Scientist: The surface this nanobody covers is a patch of strands and flanking loops, rich in tyrosine and methionine, on a carbohydrate binding domain-containing protein from Pseudomonas aeruginosa.

The target sequence is: EICACLVGSEMCIRDRALEAYQRRYAGTGASTSLLGNLEAGRTYAFSADVRVGDGRGSQAMTYAYLYLESQGRPGEYLPLGYKVVENGRWASLRGQVQLPKGPIKRAELMILSGNQQESMFIDNVQLLQK

The starting nanobody is: QVQLVESGGGSVQAGGSLRLSCAASGTTSSIIVDGWFRQAPGKEREGVAALFRKVQFAYYADSVKGRFTVSLDNAKNTVYLQMNSLKPEDTALYYCAAASPPFGDFLSEEFYQYWGQGTQVTVSA

Modelled complex:
């Protein structure tokens, strides 16, 4: 069970899924630990709703990674998805990842924007075992 | 490790065009973002353009929007900066850069791990 909280929102994992319930301000992005909630070697489907800016700015790149440290392996950033979003508009960021085998020592979900001059908002985060 | 080698700098009259190239070698599959930066005499180095490789989405500084275009040739692992309608204010030493995660703002130099040595661009009036 993992929760990450920013002003006005939270993300929690239940059973084998990460769920965020409400729209939230995420500054330049968000990260949270998923240690204890992922099975090594498995494939997960990721999705989140993301928004950058208030409708007056330019398009932005949004992206998500899973930072993972496994026993016997150097830490690595595994891509979960990339999406160009129109300023001020909600869009779905989606992807998949297969985890390496071996015991997981650290797992951190990160959802970020390449335009950090604009505020980012994140909602409906899911990471579902396939 | 990634190595970056720039080429294509030179002198040109205002209104002219130049194309800079940045050839990458080494563990290039780790590169997610390419950046172009420039430093004019007496000024701080500033971000000019960046390219997110996966979908080839480009960012540009306001001062070059509409005149410069960044692109990637995946087969050659080479990133280009096409510079059109050049102005004397574009005179600078131009650097290519490359980044792996983690990231910040794509036009901020502190988030790039690999850098070329720079190539001079001089634009005469």
């Amino acid at each position: 069970e993992i929760c990450a909280c920013l002003v006005g929102s939270e993300m929690c994992i239940r059973d084998r899924a990460l769920e965020a319930y409400q729209r939230r301000y995420a500054g330049t992005g968000a990260s949270t630990s998923l240690l204890g909630n992922l099975e090594a070697g498995r494939t997960y489907a990721f999705s989140a709703d993301v928004r950058v800016g208030d409708g007056r700015g330019s398009q932005a790149m949004t992206y998500a990674y899973l930072y993972l440290e496994s026993q016997g392996r150097p830490g690595e950033y595994l891509p979960l998805g990339y999406k160009v979003v129109e300023n001020g508009r909600w869009a779905s960021l989606r992807g998949q990842v297969q985890l390496p085998k071996g015991p997981i020592k650290r797992a951190e979900l990160m959802i970020l924007s390449g335009n950090q001059q604009e505020s980012m908002f994140i909602d409906n985060v899911q990471l579902l075992q396939k | 490790q990634v190595q970056l080698v720039e080429s294509g700098g030179g002198s040109v009259q205002a209104g002219g065009s130049l194309r800079l190239s940045c050839a990458a070698s080494g563990t290039t599959s780790s590169i997610i973002v390419d950046g172009w930066f420039r430093q004019a005499p007496g000024k701080e180095r500033e971000g000019v353009a960046a390219l997110f490789r996966k979908v080839q989405f480009a960012y540009y500084a306001d001062s070059v929007k509409g005149r410069f275009t960044v692109s990637l040739d995946n087969a050659k692992n080479t990133v280009y900066l096409q510079m059109n309608s050049l102005k004397p204010e574009d005179t600078a030493l131009y650097y290519c850069a490359a980044a792996s995660p983690p990231f910040g703002d794509f036009l901020s130099e502190e988030f790039y791990q690999y850098w070329g040595q720079g190539t001079q661009v001089t634009v005469s009036a």

Colleague: Numbering runs sequentially along each chain, with no antibody scheme. All structures and effects of substitutions here are computed, not measured. Each variant is compared with the reference, the best design so far.

Scientist: Would F52Y, in the binder's CDR2, help or hurt the interaction?

Colleague: Hurt, by prediction. F52 rests against target M61 and Y82. Tyrosine adds only a hydroxyl, yet no reliable pose emerges, so contacts cannot tell us why. The start remains the reference.

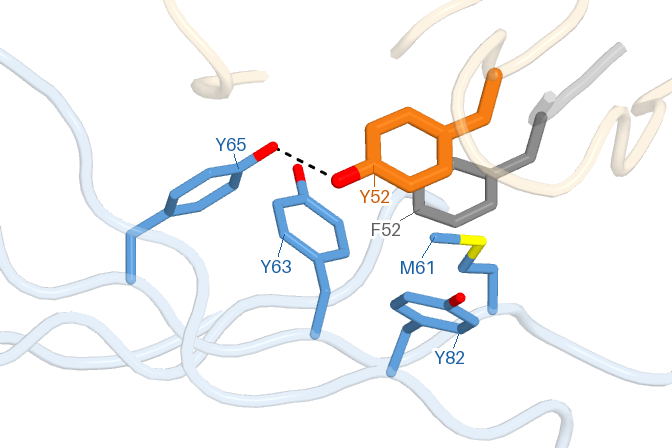
F52Y beside target M61, Y63, Y65 and Y82, with the old side chain gray, the new one orange and target residues blue. Dashes in these pictures mark polar contacts in a single prediction; only those that persist from model to model count as bonds in the text.

Scientist: Would a variant with S100V and F106W, both in CDR3, bind more weakly or more strongly?

Colleague: Much more strongly, the prediction says. Position 100 makes no lasting contact either way. W106 keeps phenylalanine's contacts with target M61, Y63 and G114, including the backbone hydrogen bond to G114, and adds a hydrogen bond to Y63, as an indole NH can. The backbone of binder P102 also bonds to Y63. Tryptophan is the likelier cause, though it is not isolated. Both substitutions are carried forward.

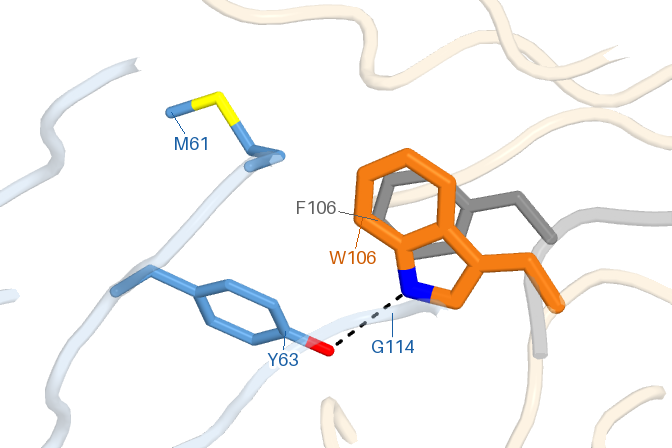
F106W with target M61, Y63 and G114.

Scientist: Should F52Y, K54L and F57Y go into affinity maturation together?

Colleague: Yes, they are predicted to boost binding, and all join the reference. Y52 keeps target M61, Y63 and Y82, and now touches and hydrogen-bonds to Y65. L54 puts an uncharged, greasy side chain against Y82, while Y57 holds M61 and V84 but gives up Q59 and A60. F52Y alone fared worse earlier, so its effect may depend on its neighbours, perhaps W106.

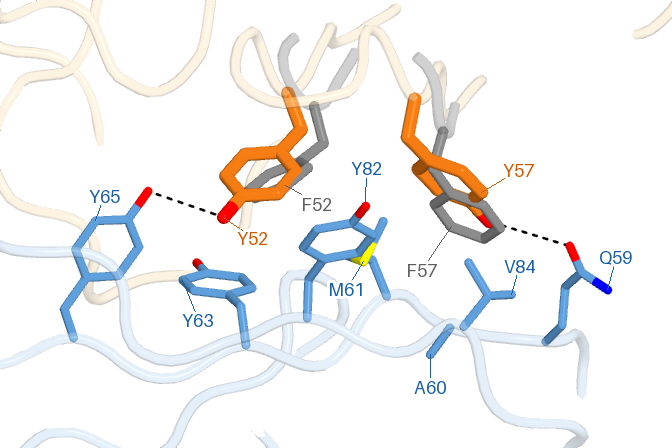
F52Y and F57Y with target Q59, A60, M61, Y63, Y65, Y82 and V84.

Scientist: Does V55A do anything to binding at all?

Colleague: Yes, it strengthens predicted binding, and it stays. Alanine still touches target Y82, and binder L54 now reaches P79. The smaller side chain may let CDR2 settle closer.

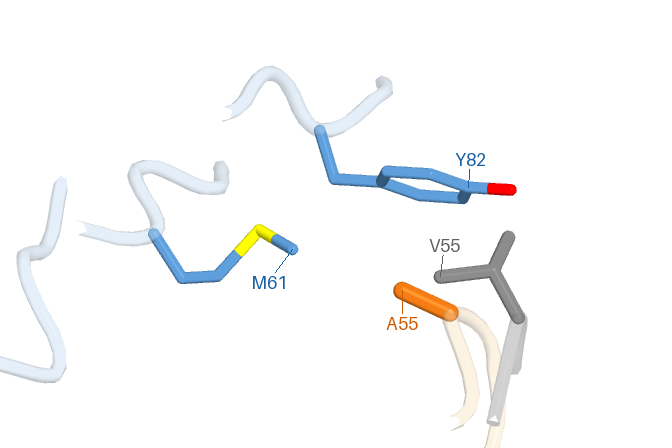
V55A with target M61 and Y82.

Scientist: Does a variant with Y52F and L54R bind more tightly than the reference?

Colleague: No, predicted binding is weaker, so neither is kept. F52 loses target Y65, hydrogen bond included. R54 still lies against P79 and Y82, but brings a charge to a largely nonpolar spot. Either could be responsible.

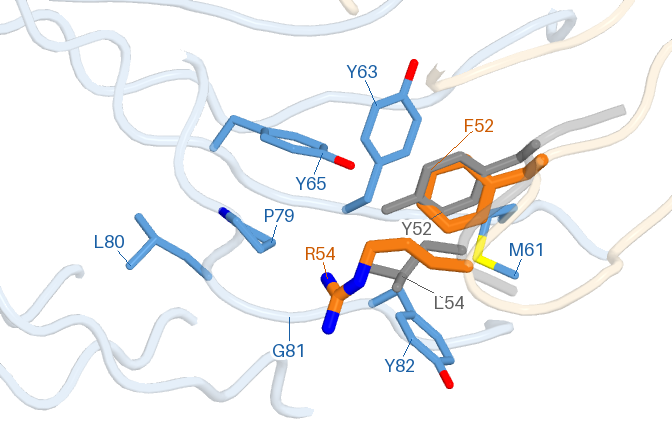
Y52F and L54R with target M61, Y63, Y65, P79 and Y82.

Scientist: Would Y52D with Y59N help or hurt?

Colleague: Hurt badly, in the prediction, and no trustworthy pose remains. Binder Y59 only grazes target G114, N115 and Q117, whereas Y52 nestles among M61, Y63, Y65 and Y82. I suspect the short, charged aspartate, a poor stand-in for that ring. The reference stands.

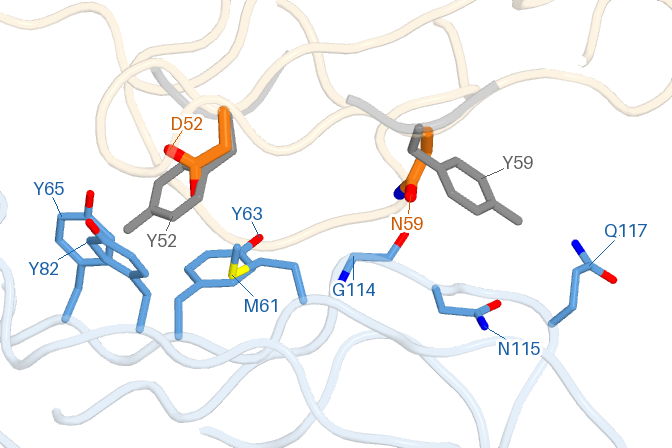
Y52D and Y59N laid onto the earlier pose, with target M61, Y63, Y65, Y82, G114, N115 and Q117.

Scientist: Would P101A with F103S make binding weaker or stronger?

Colleague: Stronger, as modelled, and both are adopted. A101 touches target Y77 as proline did, and S103 touches L112 as phenylalanine did, while binder V100 loses Y77. The contacts do not explain the gain, though they suggest neither position needs its ring.

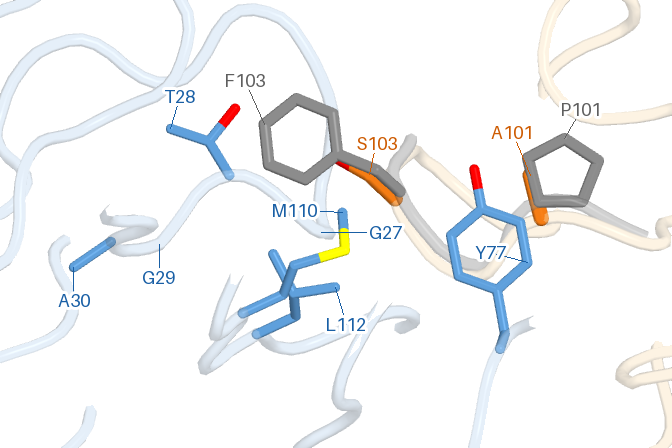
P101A and F103S with target residues including Y77, M110 and L112.

Scientist: Should D105E, S108G and E110V go into affinity maturation?

Colleague: No, together they are expected to undermine binding. Binder D105 only brushes the target's loops, while the longer E105 reaches and hydrogen-bonds to Q116. Positions 108 and 110 make no stable contact before or after. However, the backbone bond to target Y63 moves from binder P102 to S103, which loses L112. That CDR3 rearrangement may cost more than the new bond gives.

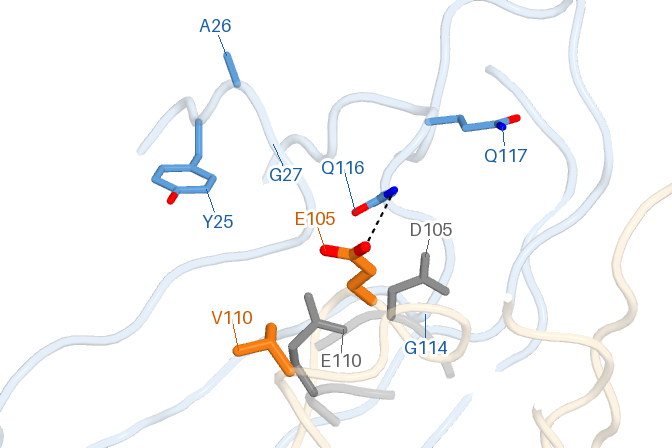
D105E and E110V with target A26, G27, G114, Q116 and Q117.

Scientist: Do I32V, in CDR1, and W106L do anything to binding?

Colleague: Yes, they sharply weaken predicted binding and are dropped. V32 still touches target Y65, but L106 holds none of tryptophan's contacts with M61, Y63 and G114. Binder Y52 also loses Y65 and Y82, bonding to Y63 instead. Leucine probably cannot replace the broad indole and its hydrogen-bond donor.

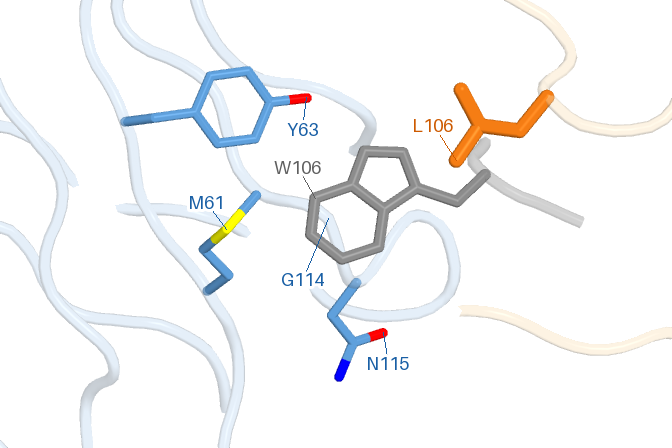
W106L with target M61, Y63, G114 and N115.

Scientist: Does a variant with Y52D and Y57R bind more tightly?

Colleague: No, predicted binding is far weaker, with no dependable pose, so the reference holds. Both tyrosines lie against target M61, with Y57 also covering V84. Charged replacements plausibly suit that hydrophobic surface poorly, though their effects cannot be separated.

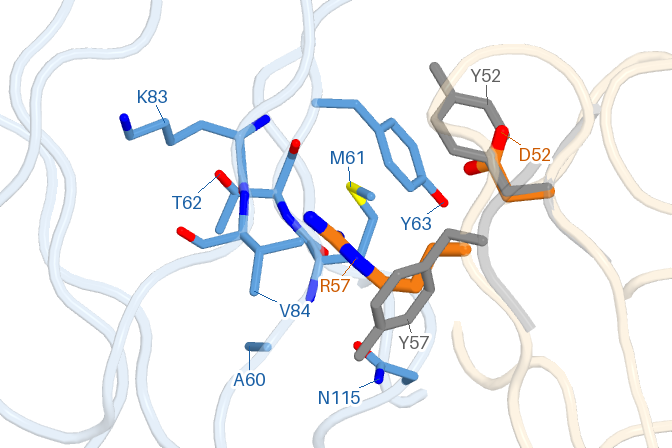
Y52D and Y57R laid onto the earlier pose, with target residues including M61, Y63 and V84.

Scientist: Would P102Y help or hurt?

Colleague: It is predicted to hurt greatly, and is not kept. Binder P102 fits among target Y65, Y77, M110 and L112, with its backbone bonded to Y63. The variant has no convincing pose. Tyrosine may be too bulky there, or the loop may need proline's rigidity.

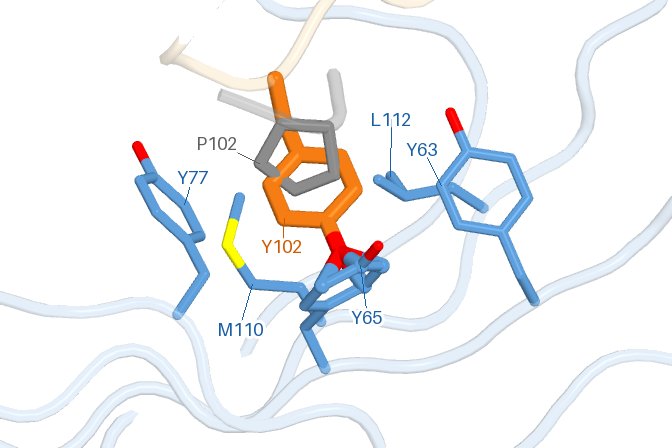
P102Y with target Y63, Y65, Y77, M110 and L112.

Scientist: Would Y57H with W106L bind more weakly or more strongly?

Colleague: Far more weakly, by prediction, and without a settled pose, so both are left behind. Histidine offers a smaller, more polar ring where Y57 meets target M61 and V84. But leucine again removes the indole that bonds to Y63, so histidine cannot be judged separately.

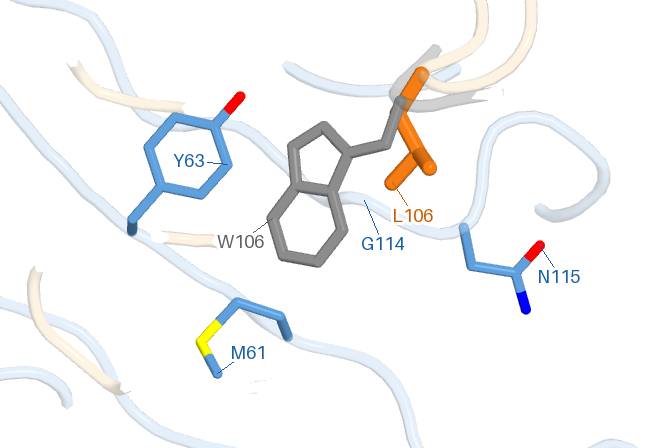
W106L with target M61, Y63, G114 and N115.

Scientist: Should Y52P go into affinity maturation?

Colleague: No, it severely undermines predicted binding. The nanobody adopts a different pose, in which P52 keeps only target Y82 and loses M61, Y63 and Y65. This single substitution suggests that Y52 helps position the binder, although proline may also distort CDR2.

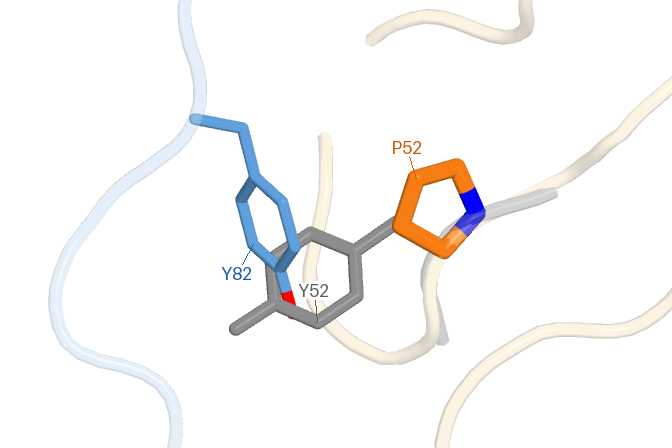
Y52P with target Y82, the old binder laid onto the new pose.

Scientist: Do Y52G, L54Y and A55V together do anything to binding?

Colleague: Yes, modelled binding falls steeply, and the reference stays. G52 has no lasting contact and the pose shifts. Y54 adds target Y65 and G81, bonding to the G81 backbone, and V55 adds M61 and Y63, but binder W106 loses M61 and G114. Larger neighbours apparently cannot make up for the missing ring.

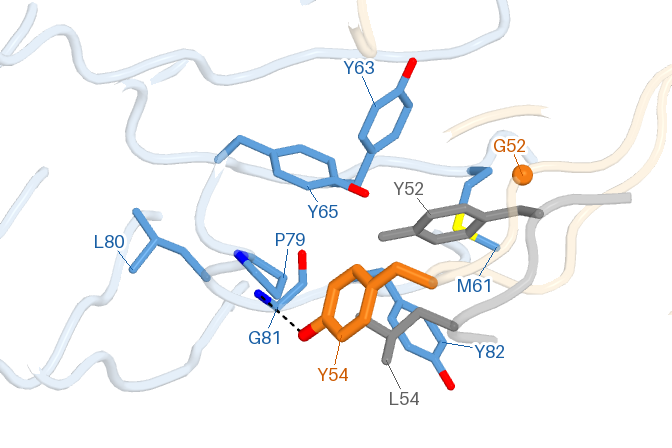
Y52G and L54Y with target M61, Y63, Y65, P79, G81 and Y82.

Scientist: Does a variant with W106V and E110M bind more tightly?

Colleague: No, it is predicted to bind far more weakly. Binder position 110 stays clear of the target, V106 loses tryptophan's contacts, and Y52 again lets go of target Y65 and Y82. As with leucine, losing the indole seems to unsettle CDR2 too.

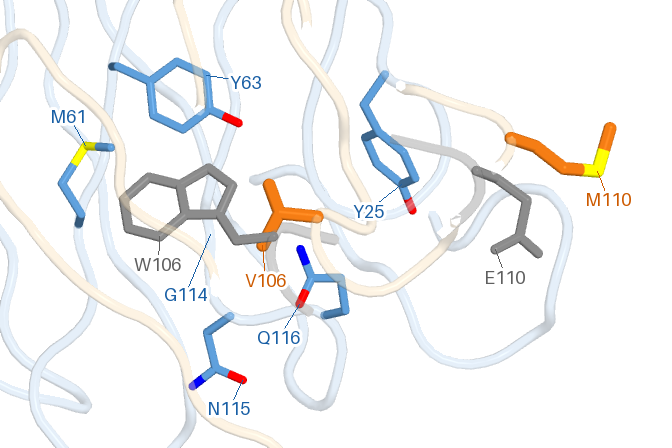
W106V and E110M with target Y25, M61, Y63, G114, N115 and Q116.

Scientist: Which design is best overall?

Colleague: The reference carrying F52Y, K54L, V55A, F57Y, S100V, P101A, F103S and F106W. Its interface is confidently modelled, and its predicted binding is far better than the start's.

Its sequence is: QVQLVESGGGSVQAGGSLRLSCAASGTTSSIIVDGWFRQAPGKEREGVAALYRLAQYAYYADSVKGRFTVSLDNAKNTVYLQMNSLKPEDTALYYCAAAVAPSGDWLSEEFYQYWGQGTQVTVSA

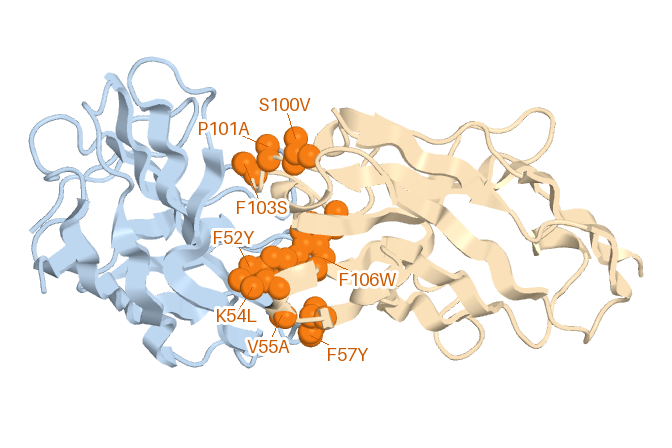
The final complex, with the target pale blue, the binder pale orange and side chains that differ from the start as orange spheres.

Scientist: So what does this target want from a binder?

Colleague: The predictions favor three anchors around target Y63: tryptophan at binder 106, hydrogen-bonding to Y63 and G114; proline at 102, tucked among Y65, Y77, M110 and L112; and, in this background, tyrosine at 52, spanning M61 and Y82 and bonding to Y65. Around them, they favor leucine at 54, an aromatic ring at 57 and small side chains at 55, 101 and 103, though of these only 55 is changed alone. They argue against aliphatic residues at 106, a bulky ring at 102, losing the ring at 52 and, less certainly, charges against the target's hydrophobic strands.